# A nanobody against an SCP2 domain-containing protein

The target was an SCP2 domain-containing protein from Actinomycetota.

Target sequence: MHTTTAIDATSLVLYQHLARRMNHLEEHFRLLGEADMTVAIVVKAPAYTFTVQLVFEELRCEGLDAVTSDEAKLADFQLVGDLASWNAMFDDIVTNGAASGDFTINSLALRGNRISCEGTDPMGLDKFSRFNQTLQDFLDGAAHIDLTRSNV

Starting nanobody, numbered sequentially along the chain like the target: QVQLVESGGGLVQAGGSLRLSCAASGLTFSIRNVGWFRQAPGKEREFVAAISRNGVTAYADSVKGRFTISRDNSKNTQYLQMNSLKPEDTAVYYCAATLRPGYMSPRRVAYWGQGTQVTVSS

Computed backbone of the complex, before any changes:
Amino acid sequence: MHTTTAIDATSLVLYQHLARRMNHLEEHFRLLGEADMTVAIVVKAPAYTFTVQLVFEELRCEGLDAVTSDEAKLADFQLVGDLASWNAMFDDIVTNGAASGDFTINSLALRGNRISCEGTDPMGLDKFSRFNQTLQDFLDGAAHIDLTRSNV
Amino acid sequence: QVQLVESGGGLVQAGGSLRLSCAASGLTFSIRNVGWFRQAPGKEREFVAAISRNGVTAYADSVKGRFTISRDNSKNTQYLQMNSLKPEDTAVYYCAATLRPGYMSPRRVAYWGQGTQVTVSS
């Protein structure tokens, strides 16, 4: 069922819910393997940019901070996209239970140039290729958010 | 296993410059990011600047354009060049090191220096 309340990709509360969900689903994430990445998600809205840094260790999201765009450069890699591109992924997640086809983070980054995977350290950039499914399953948690609570 | 020692603090007039140094010793290969925090009397310790092992920098908005952080990995030393100093820059400056990439929050700092006083007179 598709609800009328959109996911707010610029809300820290969204990512807090996603982290909480991941951290209660360790056996699900164990099937994907342990992760080790520090990721910045950068959402460019028309009048401002929202940036959140996420720290993935083993089977958990162990860190989450709103950061500036300058601070985000210290992450292993950044995923940079405009609000419409992030909304397209989250709308697909909410509608279909998980991102699919052209709306996975891997597809948006690799084929559509709608999200840019950026970093200056090749060892950090390589982590996107190694752990993108863990990141996608984390983001797919948006399908389980109670949208009647409007501020996610 | 890592010790950080700051130097270069002192008294300077507003508009002046200072250069802080922080030397790391011990098991320095584990260090990912190094940086500076500062704490003014009666205030909480706040982030100033950071630099990654491969030279990526980040700055607090209040110092951007005035402060420059740099790093000499061969000497295990980082530097903070502070220009156009203002009285509100007065604080104890702490060298900090983390073991992970990413934003340097106080909770993620693995090693702190003892601090060096910077005083900017009007």
């Amino acid at each position: 069922m598709h609800t009328t309340t959109a996911i707010d990709a610029t809300s820290l509360v969204l990512y807090q819910h996603l982290a909480r969900r991941m951290n209660h689903l360790e056996e699900h994430f164990r099937l994907l393997g342990e992760a080790d990445m520090t990721v910045a998600i950068v959402v460019k809205a028309p009048a401002y940019t929202f940036t959140v840094q996420l720290v993935f260790e083993e089977l958990r999201c162990e860190g989450l901070d709103a950061v500036t765009s300058d601070e985000a450069k210290l992450a292993d890699f950044q995923l940079v996209g405009d609000l419409a591109s992030w909304n397209a992924m989250f709308d697909d997640i909410v509608t279909n239970g998980a991102a699919s086809g052209d709306f996975t983070i891997n597809s948006l980054a690799l084929r559509g140039n709608r999200i840019s995977c950026e970093g200056t350290d090749p060892m950090g950039l390589d982590k996107f290729s190694r752990f993108n499914q863990t990141l996608q399953d984390f983001l797919d948690g948006a399908a389980h958010i109670d949208l009647t609570r409007s501020n996610v | 296993q890592v010790q950080l020692v700051e130097s270069g603090g002192g008294l300077v007039q507003a508009g002046g410059s200072l250069r802080l140094s922080c030397a790391a010793s011990g098991l320095t290969f584990s260090i990912r990011n190094v940086g500076w925090f500062r704490q003014a009397p009666g205030k909480e310790r706040e982030f100033v600047a950071a630099i990654s092992r491969n030279g990526v920098t980040a700055y607090a908005d209040s110092v951007k354009g005035r402060f420059t952080i740099s790093r000499d990995n061969s000497k295990n030393t980082q530097y903070l060049q502070m220009n156009s100093l203002k009285p509100e820059d007065t604080a104890v400056y702490y060298c900090a090191a983390t073991l992970r990439p990413g934003y340097m929050s106080p909770r993620r700092v693995a090693y702190w220096g003892q601090g060096t006083q910077v005083t900017v007179s009007s």

All structures and binding outcomes described here were predicted by computation, and none came from an assay.

## CDR2 and CDR3 around target L74

The first variant, V56I+P101Y, ranked far lower than the starting design, which served as the baseline. In CDR2, V56 had rested against target K73, L74 and T120, while P101 in CDR3 lay against target D76. Both changes added bulk, and the model could no longer place the nanobody reliably. Crowding at either site could have been responsible.

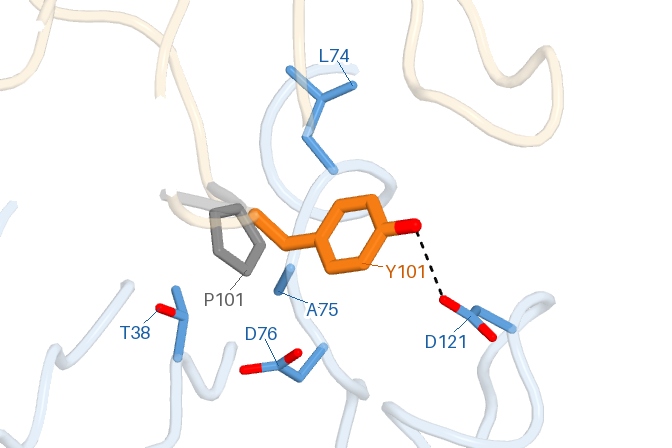
P101Y near target L74, A75, D76 and D121, with the old side chain in gray, the new one in orange and target residues in blue. Throughout, dashed lines are the polar contacts of just the one model drawn; the discussion ignores those that don't recur across predictions.

With N54G+Y103F, predicted binding was essentially unchanged, and the baseline was kept. N54 in CDR2 had only grazed target T120 and D121, so glycine gave up little. In CDR3, F103 no longer reached target D65 but kept the contacts with V67 and E71 and the backbone hydrogen bond to Q53. The tyrosine hydroxyl appeared dispensable.

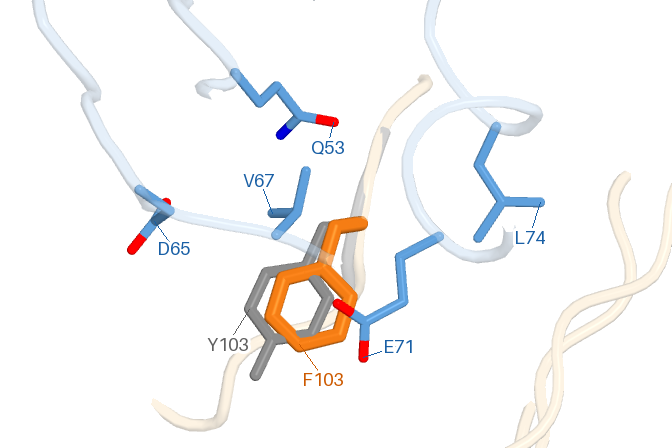
Y103F among target Q53, D65, V67 and E71.

A58Q+Y103F was much less likely to bind, by the model, and had no dependable docked structure. Since Y103F had just been tolerated, suspicion fell on A58Q. The CDR2 alanine sat against target D70, E71 and L74, where a methyl group may have fitted more easily than a long polar side chain.

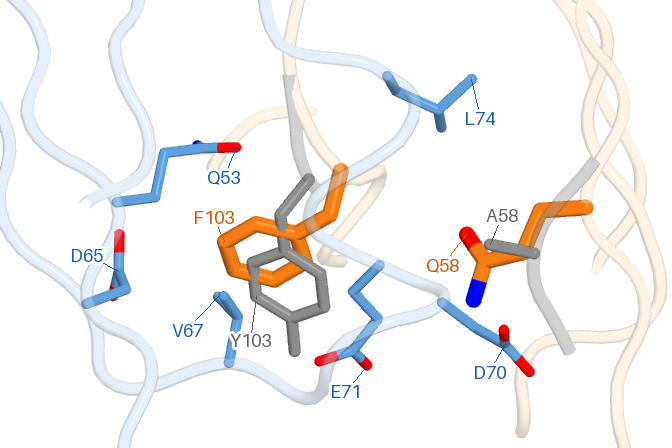
A58Q and Y103F with target Q53, V67, D70, E71 and L74.

## The middle of CDR3 and its neighbors

Predicted binding fell sharply with G102E+R108H. G102 had made a main-chain hydrogen bond to the backbone of target L74, whereas R108, further along CDR3, only brushed target V55, G63 and D65. No reliable complex emerged. Glutamate may have obstructed the close backbone approach, and both changes made the loop less positive against an acidic surface.

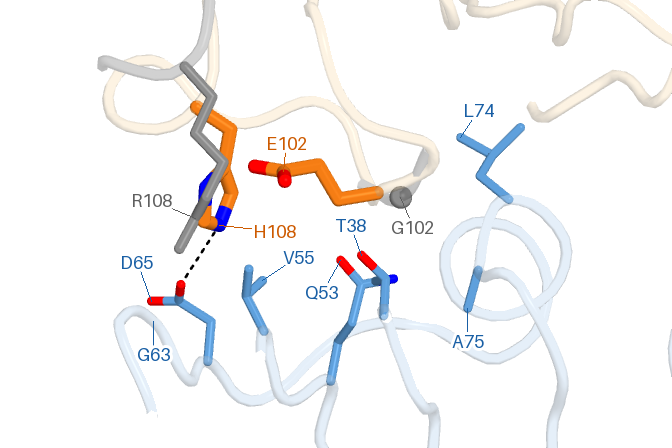
G102E and R108H with target T38, Q53, V55, D65 and L74.

G102P+R108K also ranked far below the baseline, again without a trustworthy placement. Lysine preserved the charge at 108, which made proline the likelier culprit. Proline restricts the backbone and has no amide hydrogen to donate, so it could easily have disrupted the pairing with target L74.

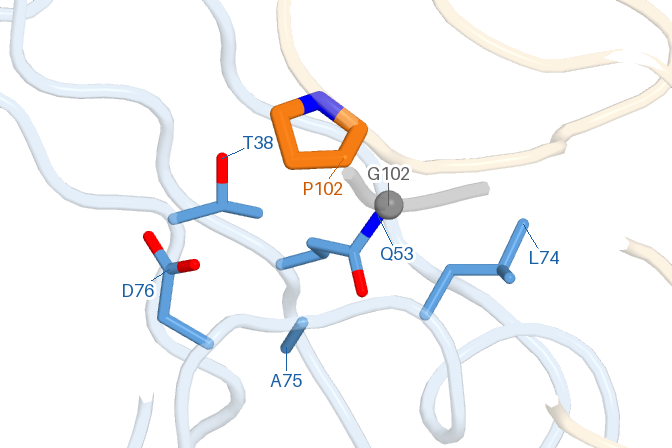
G102P beside target T38, Q53 and L74.

P101V+G102S was expected to be a much weaker binder. It replaced both the proline next to target D76 and the glycine bonded to target L74, and the model found no convincing arrangement. Proline and glycine each have unusual backbone preferences, so even these small replacements may have reshaped the loop.

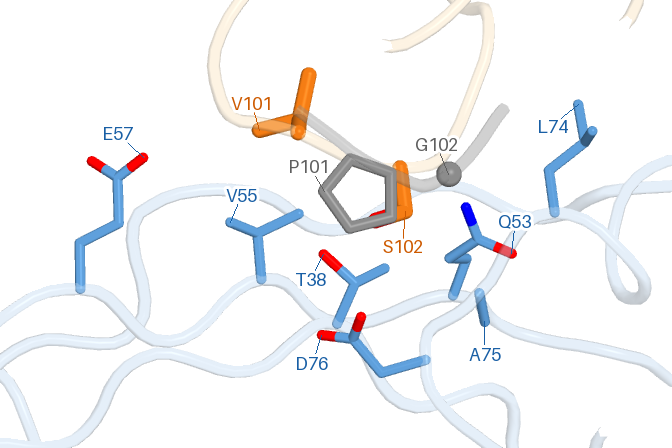
P101V and G102S near target T38, L74, A75 and D76.

For N33L+P101W, predicted binding was greatly reduced. N33 in CDR1 had made only glancing contact with target L74, and P101 had met target D76. The variant's position was too uncertain to read new contacts from it. Like tyrosine earlier, tryptophan may have been too large for position 101, though the leucine could also have contributed.

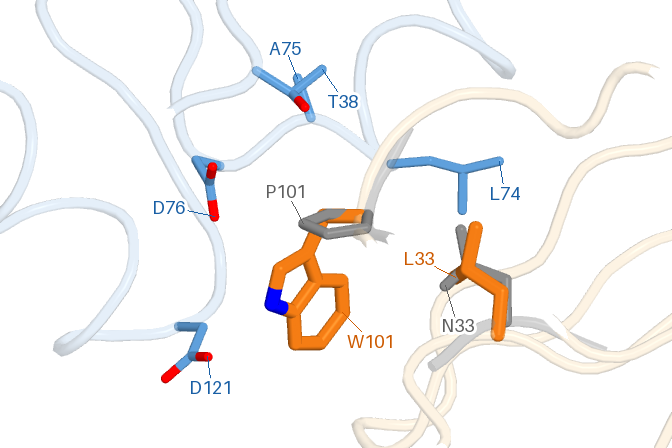
N33L and P101W with target T38, L74, D76 and D121.

P101N+Y103F improved predicted binding and became the baseline. Where proline had simply leaned on target D76, N101 contacted A75 and D76, hydrogen-bonded to D76 and D121, and bonded through its backbone to T38. F103 retained the tyrosine's contacts. Elsewhere, the nanobody's framework K64 gained a salt bridge to target D70, while its Y59 lost a backbone hydrogen bond to that residue.

Y103F had looked neutral earlier, so asparagine was the likelier source of the gain, although it was never tested alone. Its compact amide can donate hydrogen bonds to carboxylates, which the side chains of proline and valine cannot.

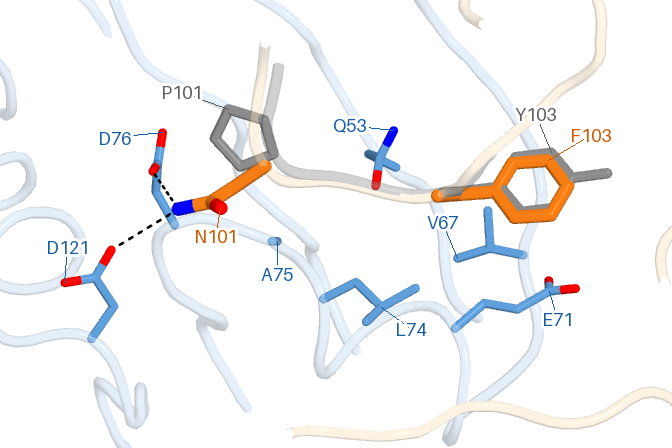
P101N and Y103F with target Q53, V67, E71, A75, D76 and D121.

A58Y+G102V ranked far lower than this new baseline. Y58 gained a hydrogen bond to target E71 but gave up the alanine's contact with L74. V102 met target T38 and Q53 and lost the backbone bond to L74. The salt bridge from nanobody K64 disappeared too, as did the packing of R100 against target E57 and of R108 against V55. The added bulk seemed to have loosened the fit at several points.

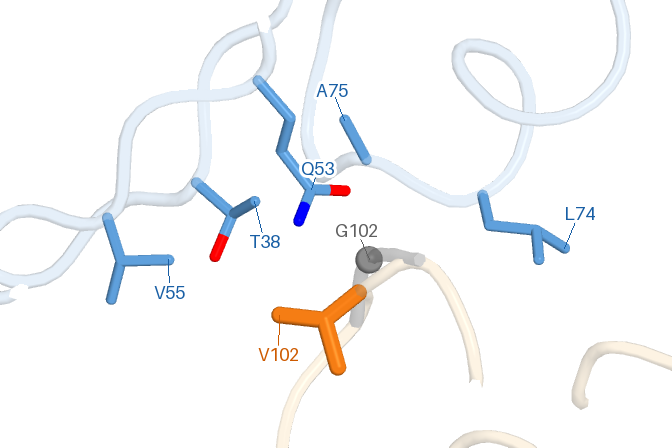
G102V beside target T38, Q53 and L74.

Predicted binding was weaker with G102F+S105H, though the drop was less severe. F102 lay against target T38, and the backbone bond to L74 was again missing. In CDR3, S105 had just reached target D65, but histidine found no lasting partner, and nanobody R108 lost its contact with target V55. New side-chain packing at 102 apparently could not replace what glycine allowed.

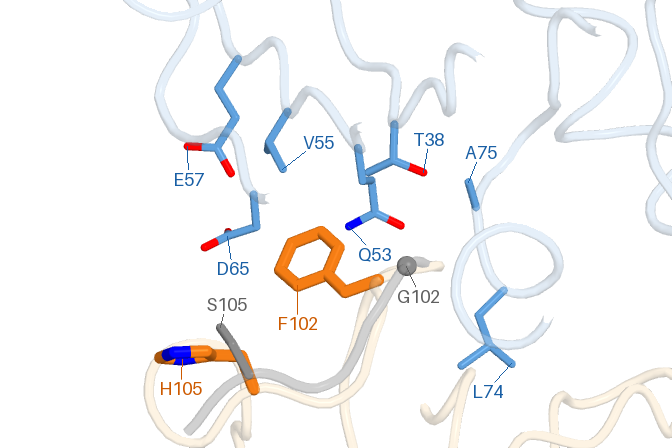
G102F and S105H with target T38, V55, D65 and L74.

## The arginines and the CDR2 contacts

The model judged R32H+R107Y far less likely to bind. R32 in CDR1 had formed a salt bridge with target D121, and R107 in CDR3 another with target D65. Neither tyrosine nor a mostly neutral histidine could be expected to replace those charges, and no reliable complex was found. The cost could not be divided between the two sites.

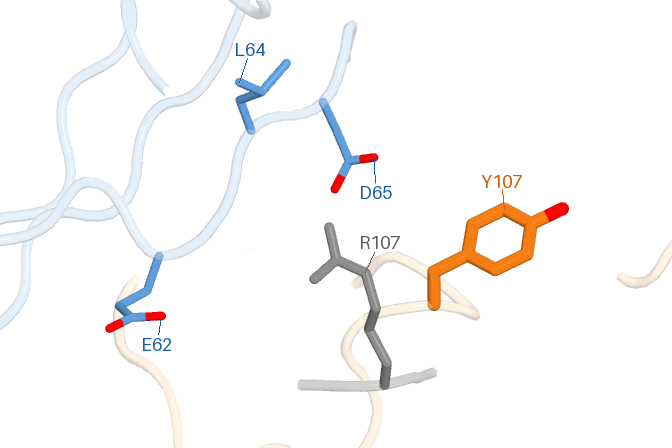
R107Y near target E62, L64 and D65.

V56G+R100K was expected to be a far weaker binder. Glycine lost the valine's packing against target K73 and T120, leaving only faint contact with K73 and L74. In CDR3, K100 kept the salt bridges to target D36 and E57, but not the arginine's packing against V55 and E57 or its hydrogen bond to the F56 backbone. Nanobody R107 also parted from target D65. Keeping the charge was not enough in this pair, which suggested that shape mattered at one or both positions.

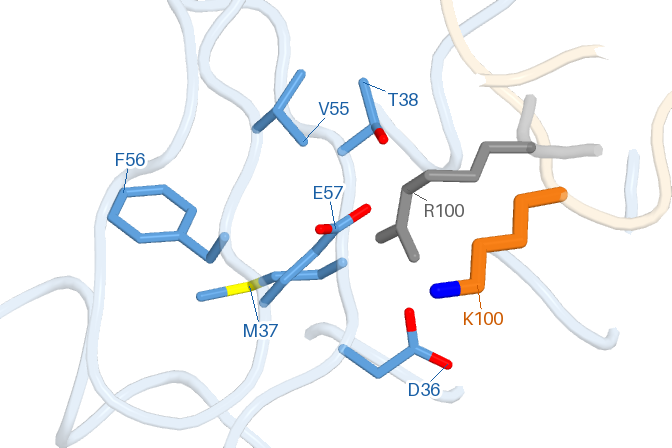
R100K with target D36, V55, F56 and E57.

With A58N+F103N, predicted binding was strongly reduced. N58 only skimmed target D70, E71 and L74, where alanine had sat snugly against D70 and L74. N103 lost contact with target D65, but kept V67, E71 and the backbone bond to Q53, and added another hydrogen bond to Q53. Position 58 therefore looked the more likely problem, in line with the earlier glutamine and tyrosine variants.

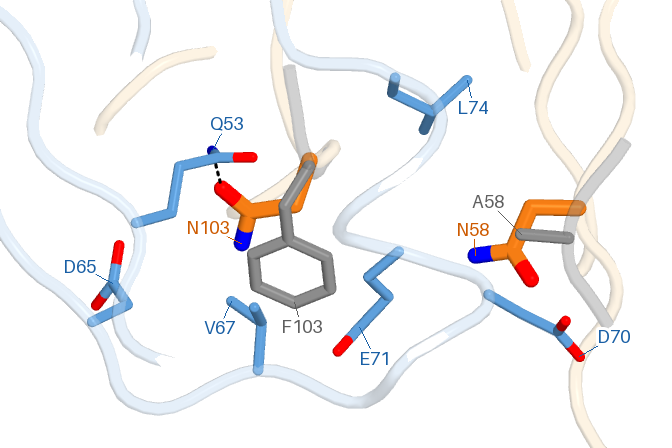
A58N and F103N with target Q53, V67, D70, E71 and L74.

G102R+R108G fell far down the ranking. R102 traded the backbone bond to target L74 for a salt bridge with E57, while G108 lost the arginine's contact with target V55 and its hydrogen bond to the E62 backbone.

The whole nanobody shifted, bringing its R32, F47 and Y59 into new contacts with target D76, E71 and D70, respectively. In exchange, it lost the contacts of N54 with target D121 and V56 with T120, along with the salt bridge from R100 to D36. The new charge pairs did not appear to compensate for disturbing the original fit.

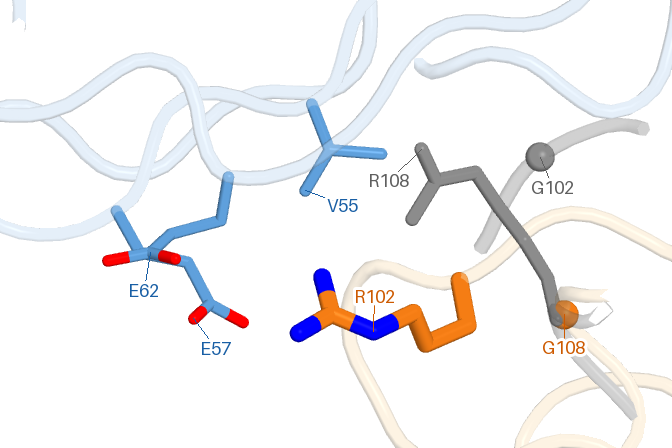
G102R and R108G with target V55, E57 and E62, showing the old binder laid onto the new pose.

## CDR3 beside target D65 and E71

S105A left predicted binding about the same and was not carried forward. Serine and alanine both made only marginal contact with target D65, so the hydroxyl seemed to contribute little.

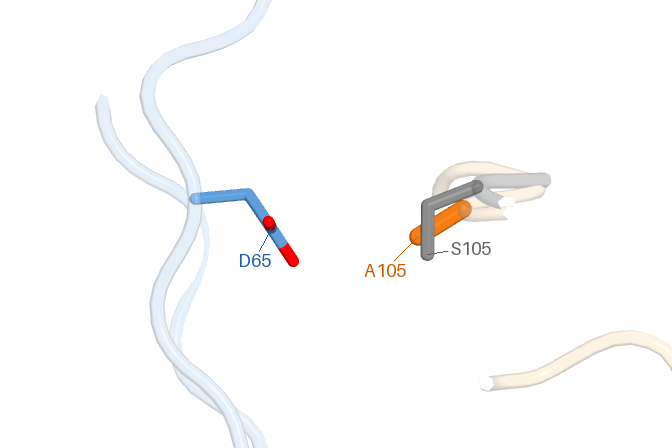
S105A next to target D65.

F103A was expected to be a stronger binder and became the baseline. Alanine kept the backbone hydrogen bond to target Q53 and the contact with E71, while giving up D65 and V67. This single change showed that the model did not need an aromatic ring here. The contacts alone did not explain the gain, though a smaller residue may have let the loop settle more comfortably.

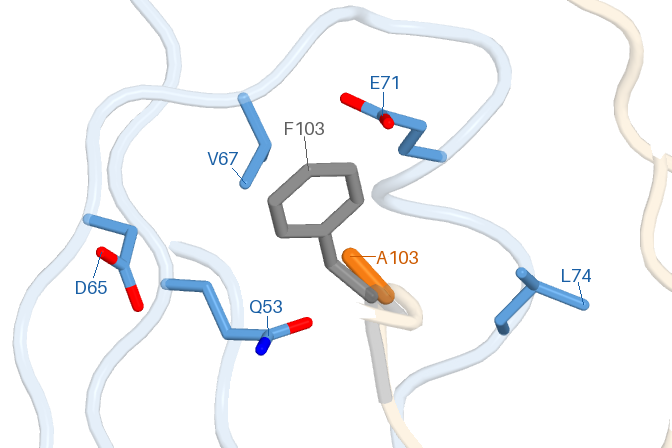
F103A among target Q53, D65, V67 and E71.

R32K+S105K ranked higher than the A103 baseline and was carried forward. By then R32 was merely brushing target M123, and K32 had no persistent contact. S105 had likewise lacked a steady partner, but K105 lay along target D65 and formed a salt bridge with E71. Nanobody N54 lost its contact with target D121.

A long, positive side chain plausibly suited this acidic patch in a way that serine, alanine and histidine had not. Still, the two changes came together, so a contribution from K32 could not be excluded.

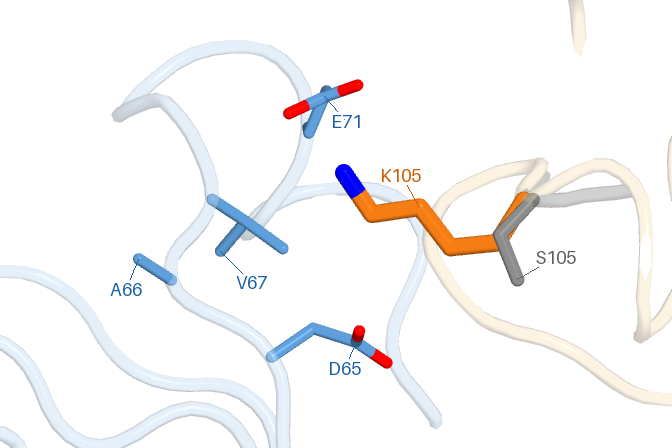
S105K with target D65, V67 and E71.

## The assembled interface

That last variant was the best overall. It differed from the start by R32K+P101N+Y103A+S105K, its interface was modelled with confidence, and its predicted binding was far stronger.

Final sequence: QVQLVESGGGLVQAGGSLRLSCAASGLTFSIKNVGWFRQAPGKEREFVAAISRNGVTAYADSVKGRFTISRDNSKNTQYLQMNSLKPEDTAVYYCAATLRNGAMKPRRVAYWGQGTQVTVSS

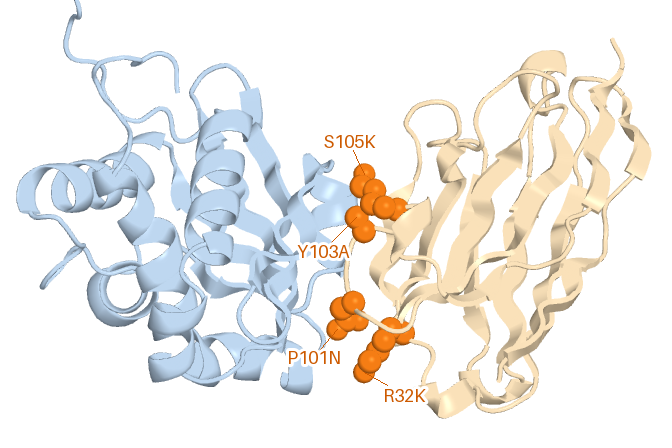
The final complex, with the target in pale blue, the nanobody in pale orange and side chains that differ from the start as orange spheres.

The predictions favored a binder that met this acidic surface with well-placed positive charges while keeping the middle of CDR3 compact. R100 paired with target D36 and E57, K105 with E71, R107 with D65, and framework K64 with D70. R108 added contact with target V55 and a hydrogen bond to the E62 backbone.

Between those charges, the favored residues were a small hydrogen-bond donor at 101, asparagine, for target D76 and D121, then glycine at 102 and alanine at 103. Their backbones bonded to target T38, L74 and Q53, respectively. In CDR2, the model favored modest nonpolar side chains, with V56 against target K73, L74 and T120, and A58 against D70 and E71. N54 added a hydrogen bond to the target T120 backbone, although an earlier variant had tolerated its removal.

The predictions argued against any side chain at 102, anything larger than alanine at 58, aromatic bulk at 101, and stripping positive charge from CDR3. Those warnings came from paired changes, so they were firmest where the pattern recurred, above all at 102. Extra contacts did not rescue the variants that lost the backbone bond to target L74.